Designing a minibinder against a Pseudomonadota acyl-CoA thioesterase

An aspartate marks this site on the acyl-CoA thioesterase from Pseudomonadota. It sits midway along a β-strand, flanked by isoleucines, with a phenylalanine further down the strand and a helix bearing a tyrosine nearby. The binder is a 68-residue miniprotein. The structures are all models, and every outcome comes from comparing predicted interfaces, with nothing measured.

Target sequence: MTGRVFTLDVPIRFQHVDAAGIVFYPRYVEMINLVIEEWFREALGCGYHELHFIRRLGIPTAHIDISFRAPTRLEETIRFHLSVLELRTRAFVLKHRVTCGDDVRLGAMHRLVCASLDDLAPVPIPAKIRESMIAYLEPGVAPVGG

Starting binder: GKREYSLTIRPGDPSMRLRFPAESPDEAKRFMRDVVDAFKLLQNGPAAFDLYDEDGNLIASAIVRRRR

In silico complex, binder last:
Amino acid sequence: MTGRVFTLDVPIRFQHVDAAGIVFYPRYVEMINLVIEEWFREALGCGYHELHFIRRLGIPTAHIDISFRAPTRLEETIRFHLSVLELRTRAFVLKHRVTCGDDVRLGAMHRLVCASLDDLAPVPIPAKIRESMIAYLEPGVAPVGG
Amino acid sequence: GKREYSLTIRPGDPSMRLRFPAESPDEAKRFMRDVVDAFKLLQNGPAAFDLYDEDGNLIASAIVRRRR
């Protein structure tokens, strides 16, 4: 079954905002990284300790395209939404959306590569992890073999 | 209204594109300076920054060099 969306609520506090009380862009990048880490641990059955230190694998970002739609302010709680737009043998593309209530605050397309930490070369996504990602493919998208 | 600006950040790996609304080219350039300053502060390594307006015209550029 496909079409699942992974969500995480993040309360915005002083550490996230600039002097005007608006979320500073690197904090969004840090929060996106946290959401992916939580997705791996909670949904894919492979937390980052196992991934990095036991399996010696990483998922470095190859490219990220972030669209800022509206500012987020101190004391708001925002919801991250994560789904899979593309799933290849060694790489995948995530869609991120960030909402506050009905308002869209940010969208992103995020390409990641599964890599060996021993030499930073791309390697196949482990089969059980890749299979778990399939549930998060957007409807009408099939994994690309090869 | 607001126009959409595009800031590309081109380290060798990873690359980034940030798209954001701004009321004017000056406001967009301020956003770019904040991003550049964040890169310098966070020591993210060398990067080239190019700011484009909605029509695709390059309106500003900057380079941050790697600290040793």
């Amino acid at each position: 079954m496909t079409g699942r969306v992974f969500t995480l609520d993040v309360p915005i506090r002083f550490q996230h905002v600039d002097a005007a009380g608006i979320v500073f862009y690197p904090r969004y990048v840090e929060m996106i990284n946290l959401v992916i880490e939580e997705w791996f641990r909670e949904a894919l059955g492979c937390g980052y300790h196992e991934l990095h230190f036991i399996r010696r694998l990483g998922i470095p970002t190859a490219h990220i395209d972030i669209s800022f739609r509206a500012p987020t302010r101190l004391e708001e709680t925002i919801r991250f939404h994560l789904s899979v737009l593309e799933l290849r043998t060694r790489a995948f593309v995530l869609k991120h959306r960030v909402t506050c209530g009905d308002d869209v605050r940010l969208g992103a397309m995020h390409r990641l590569v599964c890599a060996s930490l021993d030499d930073l070369a791309p390697v196949p996504i482990p089969a059980k992890i890749r299979e778990s990602m399939i549930a998060y493919l957007e409807p009408g998208v099939a994994p690309v073999g090869g | 209204g607001k126009r959409e600006y595009s800031l590309t950040i081109r380290p060798g790996d990873p690359s980034m594109r940030l798209r954001f609304p701004a009321e004017s080219p000056d406001e967009a350039k301020r956003f770019m300076r904040d991003v550049v300053d964040a890169f310098k502060l966070l020591q993210n390594g060398p990067a080239a920054f190019d700011l484009y307006d909605e029509d695709g015209n390059l309106i500003a550029s900057a380079i941050v060099r790697r600290r040793r």

In the starting model, the binder's second strand runs along the target's strand from Ala62 to Phe68. Binder residues Ser15, Arg17 and Arg19 make the backbone hydrogen bonds, and the arginines also form salt bridges with that aspartate, Asp65. Between and beyond them, Met16, Leu18 and Phe20 meet the target's Ile64, Ile66, Phe68 and Tyr25. The binder's first helix lies against the target's Phe24, Tyr25 and Pro26. Every swap below is in the binder, and each mutant is compared with the parent, meaning the leading design at that point.

1. p.Leu18Lys/p.Arg19Glu. The predicted loss is large, and the mutant cannot be placed on the target with any confidence. In the parent, Leu18 lies among the target's Tyr25, Ile66 and Phe68, while Arg19 pairs with Asp65, rests against Ser67 and hydrogen-bonds through its backbone to Ile66 and Phe68. Lysine would bring a charge into a greasy patch, and glutamate would face Asp65 with the same sign. Either could plausibly unseat the strand, and since they arrive together we cannot divide the blame. The starting design remains the parent.

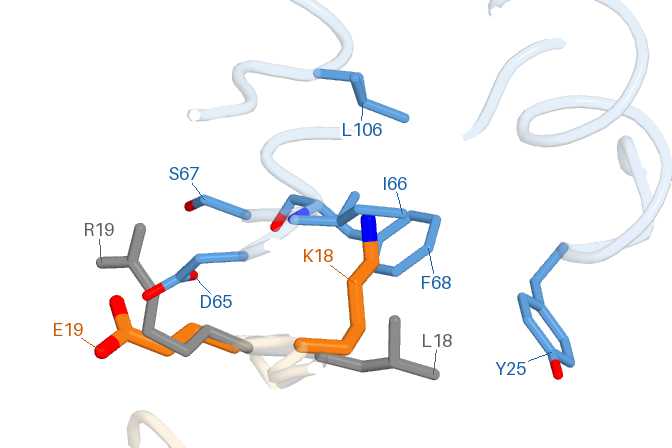
The p.Leu18Lys/p.Arg19Glu mutant laid onto the parent's pose near Tyr25, Asp65, Ile66 and Phe68, with old side chains gray, new ones orange and target residues blue. Here and below, any dashes link polar atoms that lie close in one sampled model; the discussion ignores those that don't recur across predictions.

2. p.Ile9Tyr/p.Asp13Gln. This mutant comes out behind in the prediction. Ile9, on the binder's first strand, only grazes the target's Tyr25, and tyrosine in its place finds no lasting contact. In the following loop, Asp13 brushes the target's Thr61, and glutamine brushes Ala62 instead. Elsewhere, binder Met16 reaches Tyr25, but Ser15 loses a backbone hydrogen bond to the target's His63 and Leu42 leaves Pro26. The binder may be sitting a little differently, though neither swap can be singled out, and neither is kept.

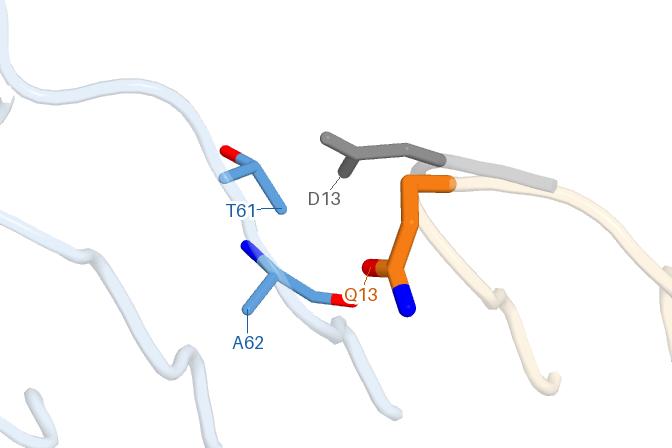
The p.Asp13Gln swap, with the target's Thr61 and Ala62.

3. p.Arg17Tyr. Predicted affinity falls. Position 17 is in the middle of the binder's pairing strand, and tyrosine preserves its backbone hydrogen bonds to the target's Ile64 and Ile66. The ring even lies against Asp65, as the arginine did. What disappears is the salt bridge, so the likely lesson is that covering this aspartate is worth less than complementing its charge. Arg17 stays.

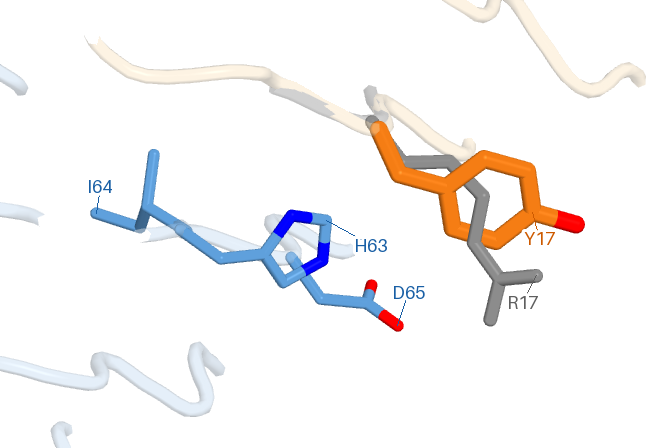
The p.Arg17Tyr swap beside the target's His63, Ile64 and Asp65.

4. p.Arg17Tyr/p.Phe20Val. Predicted binding is much weaker, and the model settles on no reliable arrangement of the chains. We know that Tyr17 alone costs something, yet it leaves the strand paired, so the further damage points to Val20, at least in this combination. The parent's Phe20 lies against the target's Phe68 at the end of the pairing. Valine suits a β-strand but is short, and probably cannot cover that ring. Both swaps are dropped.

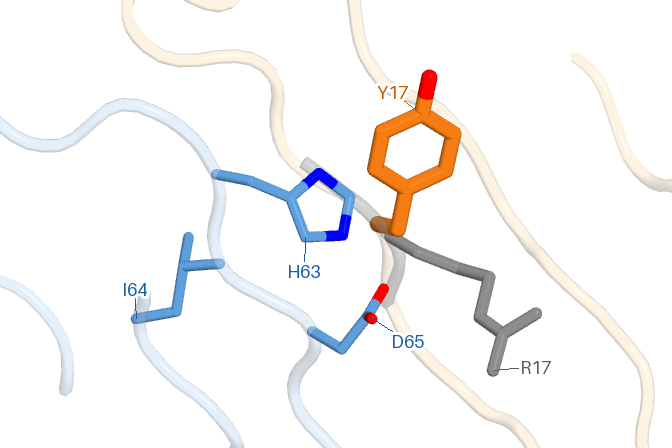
The p.Arg17Tyr swap from this double mutant, shown with the target's His63, Ile64 and Asp65.

5. p.Ala38Tyr. The swap is predicted to be advantageous. Ala38, on the binder's first helix, touches only the target's Phe24. Tyrosine keeps that contact, extends over Pro26 and hydrogen-bonds to Arg27. Aromatic rings often stack well against proline, and the hydroxyl gives this one a polar tip, so it seems to use room that alanine leaves empty. Meanwhile binder Leu42 gives up its own contact with Pro26, and Met16 picks up the target's Tyr25. This mutant becomes the parent.

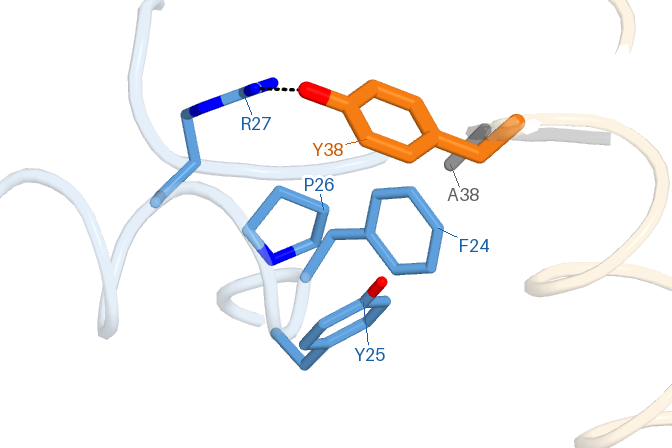
The p.Ala38Tyr swap, with Phe24, Tyr25, Pro26 and Arg27 of the target.

6. p.Phe20Trp. The prediction is essentially unchanged. Tryptophan lies against the target's Phe68 just as phenylalanine does, while the neighbouring binder residue, Pro21, loses its contact with that ring. Set beside the valine result, this suggests that position 20 needs a sizeable side chain, but that going larger than phenylalanine adds little by itself. The parent keeps Phe20 for this round.

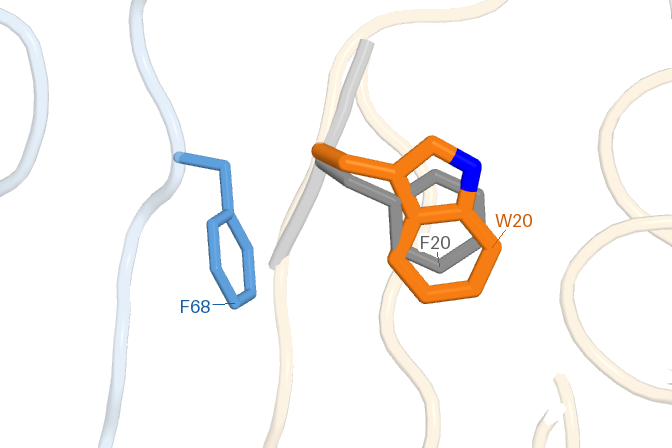
The p.Phe20Trp swap next to the target's Phe68.

7. p.Pro14Ser/p.Phe20Trp. The pair comes out ahead in the prediction. Trp20 again meets the target's Phe68, and binder Pro21 again lets go of it. Since tryptophan alone makes no difference, the gain appears to come from Ser14, or from the two in combination. Pro14, at the start of the pairing strand, touches the target's Thr61 and Ala62, whereas serine touches only Ala62, so added contact is not the explanation. Proline restricts the backbone and lacks an amide hydrogen, and replacing it may let the strand settle more comfortably. Both swaps pass into the new parent.

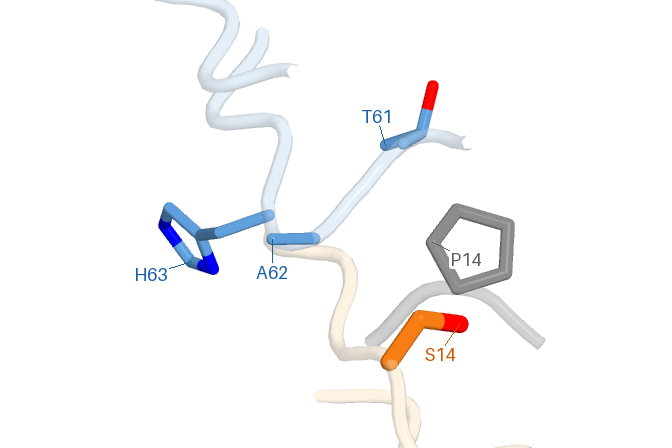
The p.Pro14Ser swap alongside the target's Thr61, Ala62 and His63.

8. p.Arg17Glu/p.Tyr38His. Together these are predicted to be damaging. Glu17 keeps the backbone pairing with the target's Ile64 and Ile66 and touches His63, but it puts a negative charge close to Asp65 where there was a salt bridge. His38 still covers the target's Phe24 and Pro26, but lacks the hydrogen bond to Arg27. Each swap gives up a polar interaction, and their shares cannot be separated. The result does agree with the tyrosine mutant in favoring a positive charge at 17. The parent is retained.

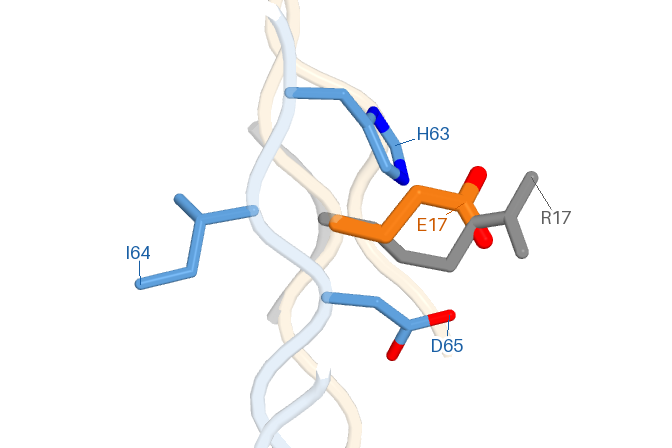
The p.Arg17Glu swap, with the target's His63, Ile64 and Asp65.

9. p.Phe39Trp. The swap is predicted to be tolerated, with no gain. Phe39 is next to Tyr38 on the binder's helix, yet it makes only glancing contact with the target's Tyr25, and the bigger ring does no more. Binder Ser15 loses a backbone hydrogen bond to the target's His63 without evident cost, which cautions against blaming that bond for the loss in mutant 2. Tryptophan is not carried forward.

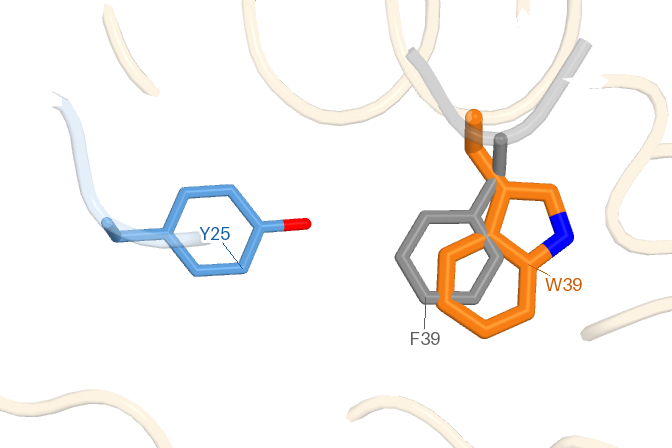
The p.Phe39Trp swap near the target's Tyr25.

10. p.Pro11Ala/p.Leu42Asp. Predicted affinity rises. Position 11, on the binder's first strand, and position 42, on its first helix, have no persistent contact with the target before or after. The only change at the interface is that binder Ser14 slips off the target's Ala62, so the contacts do not account for the gain. Alanine might relax the strand, or aspartate might suit a position that has lost its hydrophobic partner since Tyr38 arrived. These are guesses, and neither swap is tested alone. The double mutant becomes the parent.

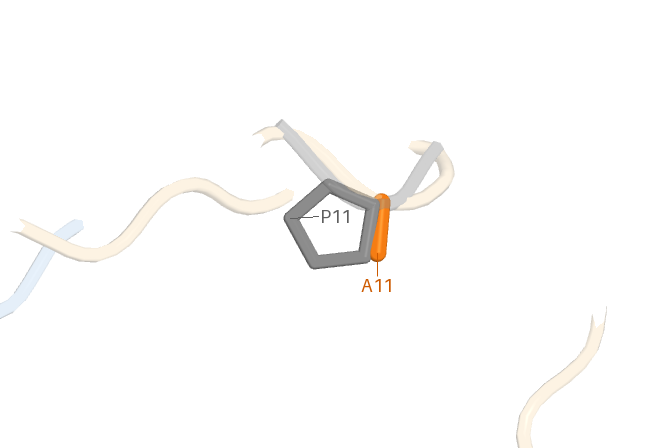
The p.Pro11Ala swap, with no target residue near enough to draw.

11. p.Asp13Glu. This mutant draws level with the parent in the prediction. Asp13, in the binder loop leading into the pairing strand, now skims the target's Ala62, and glutamate does the same. The charge is conserved and the extra methylene finds nothing new to hold, which fits a position on the rim of the site. Asp13 stays.

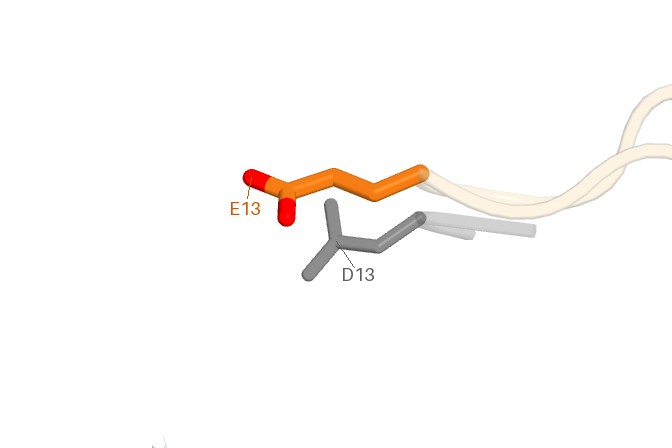
The p.Asp13Glu swap, where no target residue lies close enough to be shown.

12. p.Arg65Glu. Predicted binding is about as strong as before. This is the binder's Arg65, in its C-terminal tail, and not the target's aspartate of the same number. Neither arginine nor glutamate engages the target from here. The charge reversals at 17 and 19 both belong to mutants that fall behind, so charge seems to matter where it directly faces a partner. The swap is set aside.

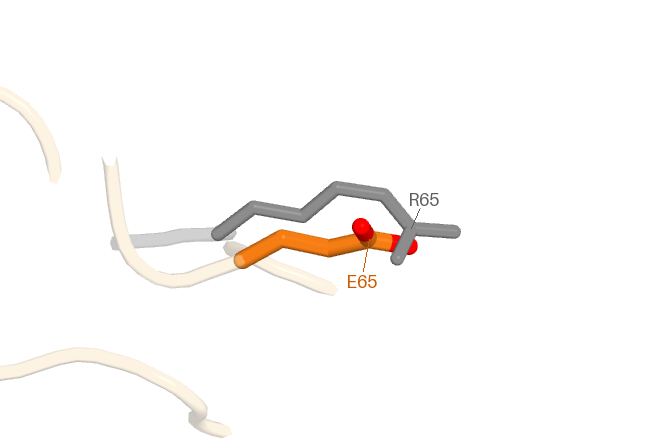
The p.Arg65Glu swap in the binder, with no target residue in drawing range.

13. p.Asp37Glu/p.Phe49Tyr. The predicted effect is neutral. Both swaps are conservative, one on the binder's first helix and one on its third strand, and neither position holds on to the target. The interface does shuffle: binder Ser14 hydrogen-bonds to the backbone of Thr61, Met16 reaches Val29 and Trp20 meets Tyr25, while Leu18 and Val35 lose Tyr25. These gains and losses may simply offset one another. The parent is unchanged.

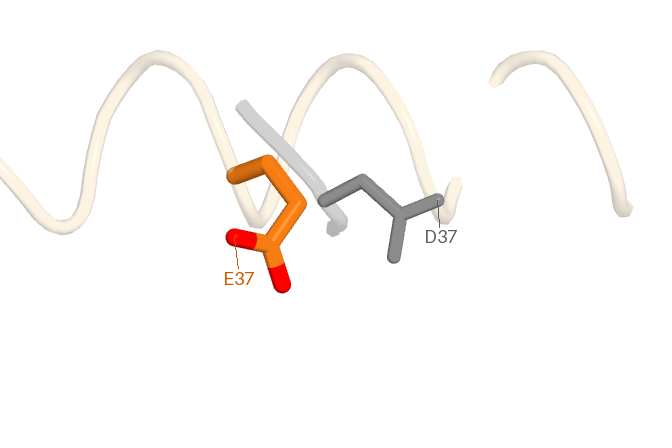
The p.Asp37Glu swap, too far from the target for any of its residues to be drawn.

14. p.Glu23Pro/p.Lys40Met. There is neither a predicted gain nor a predicted loss. Glu23 is in the binder loop after the pairing strand and Lys40 is on the first helix, and both stay clear of the target, as do their replacements. Proline can stiffen a loop and methionine sits well in a helix, but nothing of that shows at the interface. Neither is adopted.

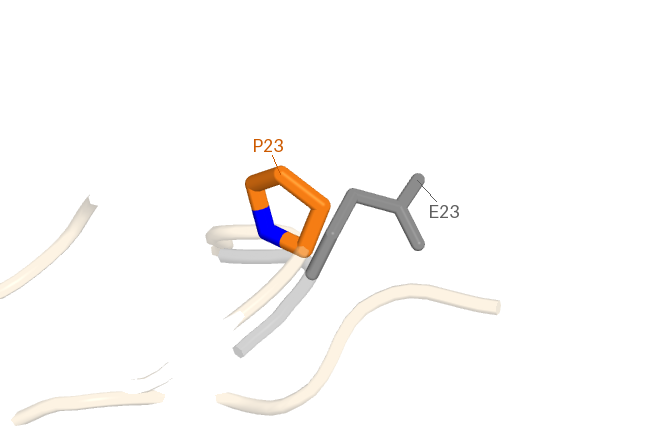
The p.Glu23Pro swap, without any target residue close enough to include.

15. p.Lys2Met/p.Tyr52Phe. Predicted affinity holds steady. One swap removes a charge near the binder's N-terminus, and the other removes a hydroxyl from its third strand. Neither position makes regular contact with the target in either form, so presumably there is no interaction to lose or improve. The parent stands.

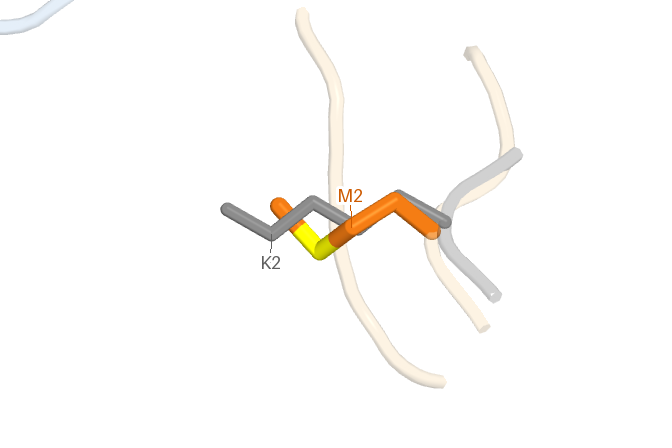
The p.Lys2Met swap, with no target residue nearby to display.

16. p.Phe39Asp. The change is predicted to be tolerated, leaving the mutant on a par with the parent. Aspartate gives up the faint contact between binder Phe39 and the target's Tyr25. With both a larger ring and a small acid accepted here, position 39 appears to contribute little to the modelled interface. That does not tell us whether the binder would fold as well without the ring, and Phe39 is kept.

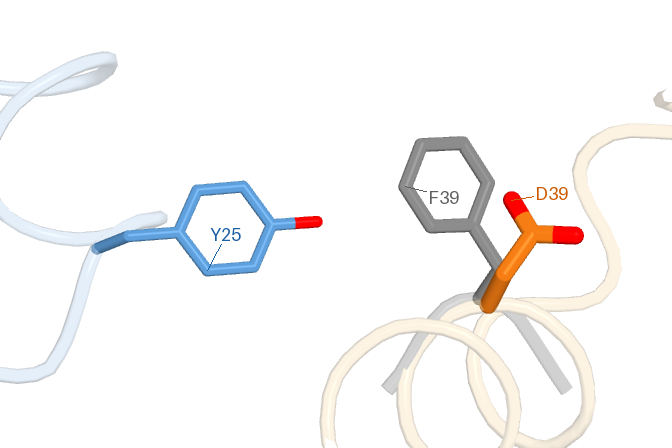
The p.Phe39Asp swap, shown with the target's Tyr25.

The best design overall is mutant 10, which carries p.Pro11Ala/p.Pro14Ser/p.Phe20Trp/p.Ala38Tyr/p.Leu42Asp. It comes out far ahead of the starting design in the prediction, and its interface is modelled with confidence.

Final binder: GKREYSLTIRAGDSSMRLRWPAESPDEAKRFMRDVVDYFKLDQNGPAAFDLYDEDGNLIASAIVRRRR

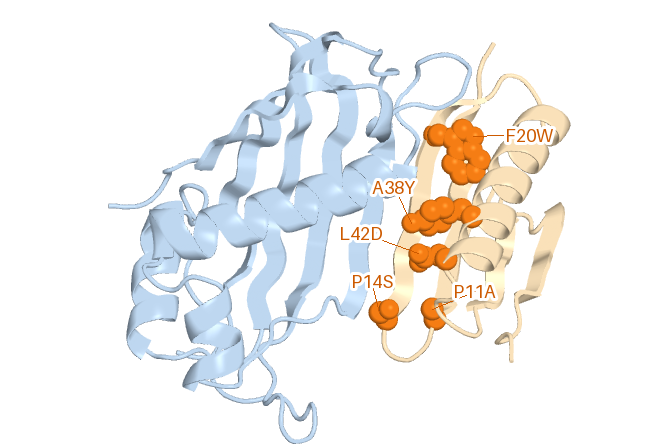
The whole final complex, with the target pale blue, the binder pale orange and the side chains that differ from the start as orange spheres.

What the predictions favor against this target is, first, a binder strand from 15 to 20 that pairs with the target's Ala62 to Phe68. Ser15 hydrogen-bonds to His63, and arginines at 17 and 19 complement Asp65, with the clearest evidence for Arg17. The alternating positions are hydrophobic: Met16 against Tyr25 and Ile64, Leu18 against Tyr25, Ile66 and Phe68, and phenylalanine or tryptophan at 20 against Phe68.

On the binder's helix, the predictions favor tyrosine at 38 over the target's Phe24 and Pro26, though its hydrogen bond to Arg27 does not persist in the final model. Asp34 and Val35 complete that patch against Phe24 and Tyr25. Serine at 14 is favored over proline in the Trp20 background, and Ala11 with Asp42 is favored as a pair, for reasons the contacts leave open. The models argue against losing the positive charge at 17 and, on the evidence of double mutants, against acids facing Asp65, a charge at 18 or a small side chain at 20.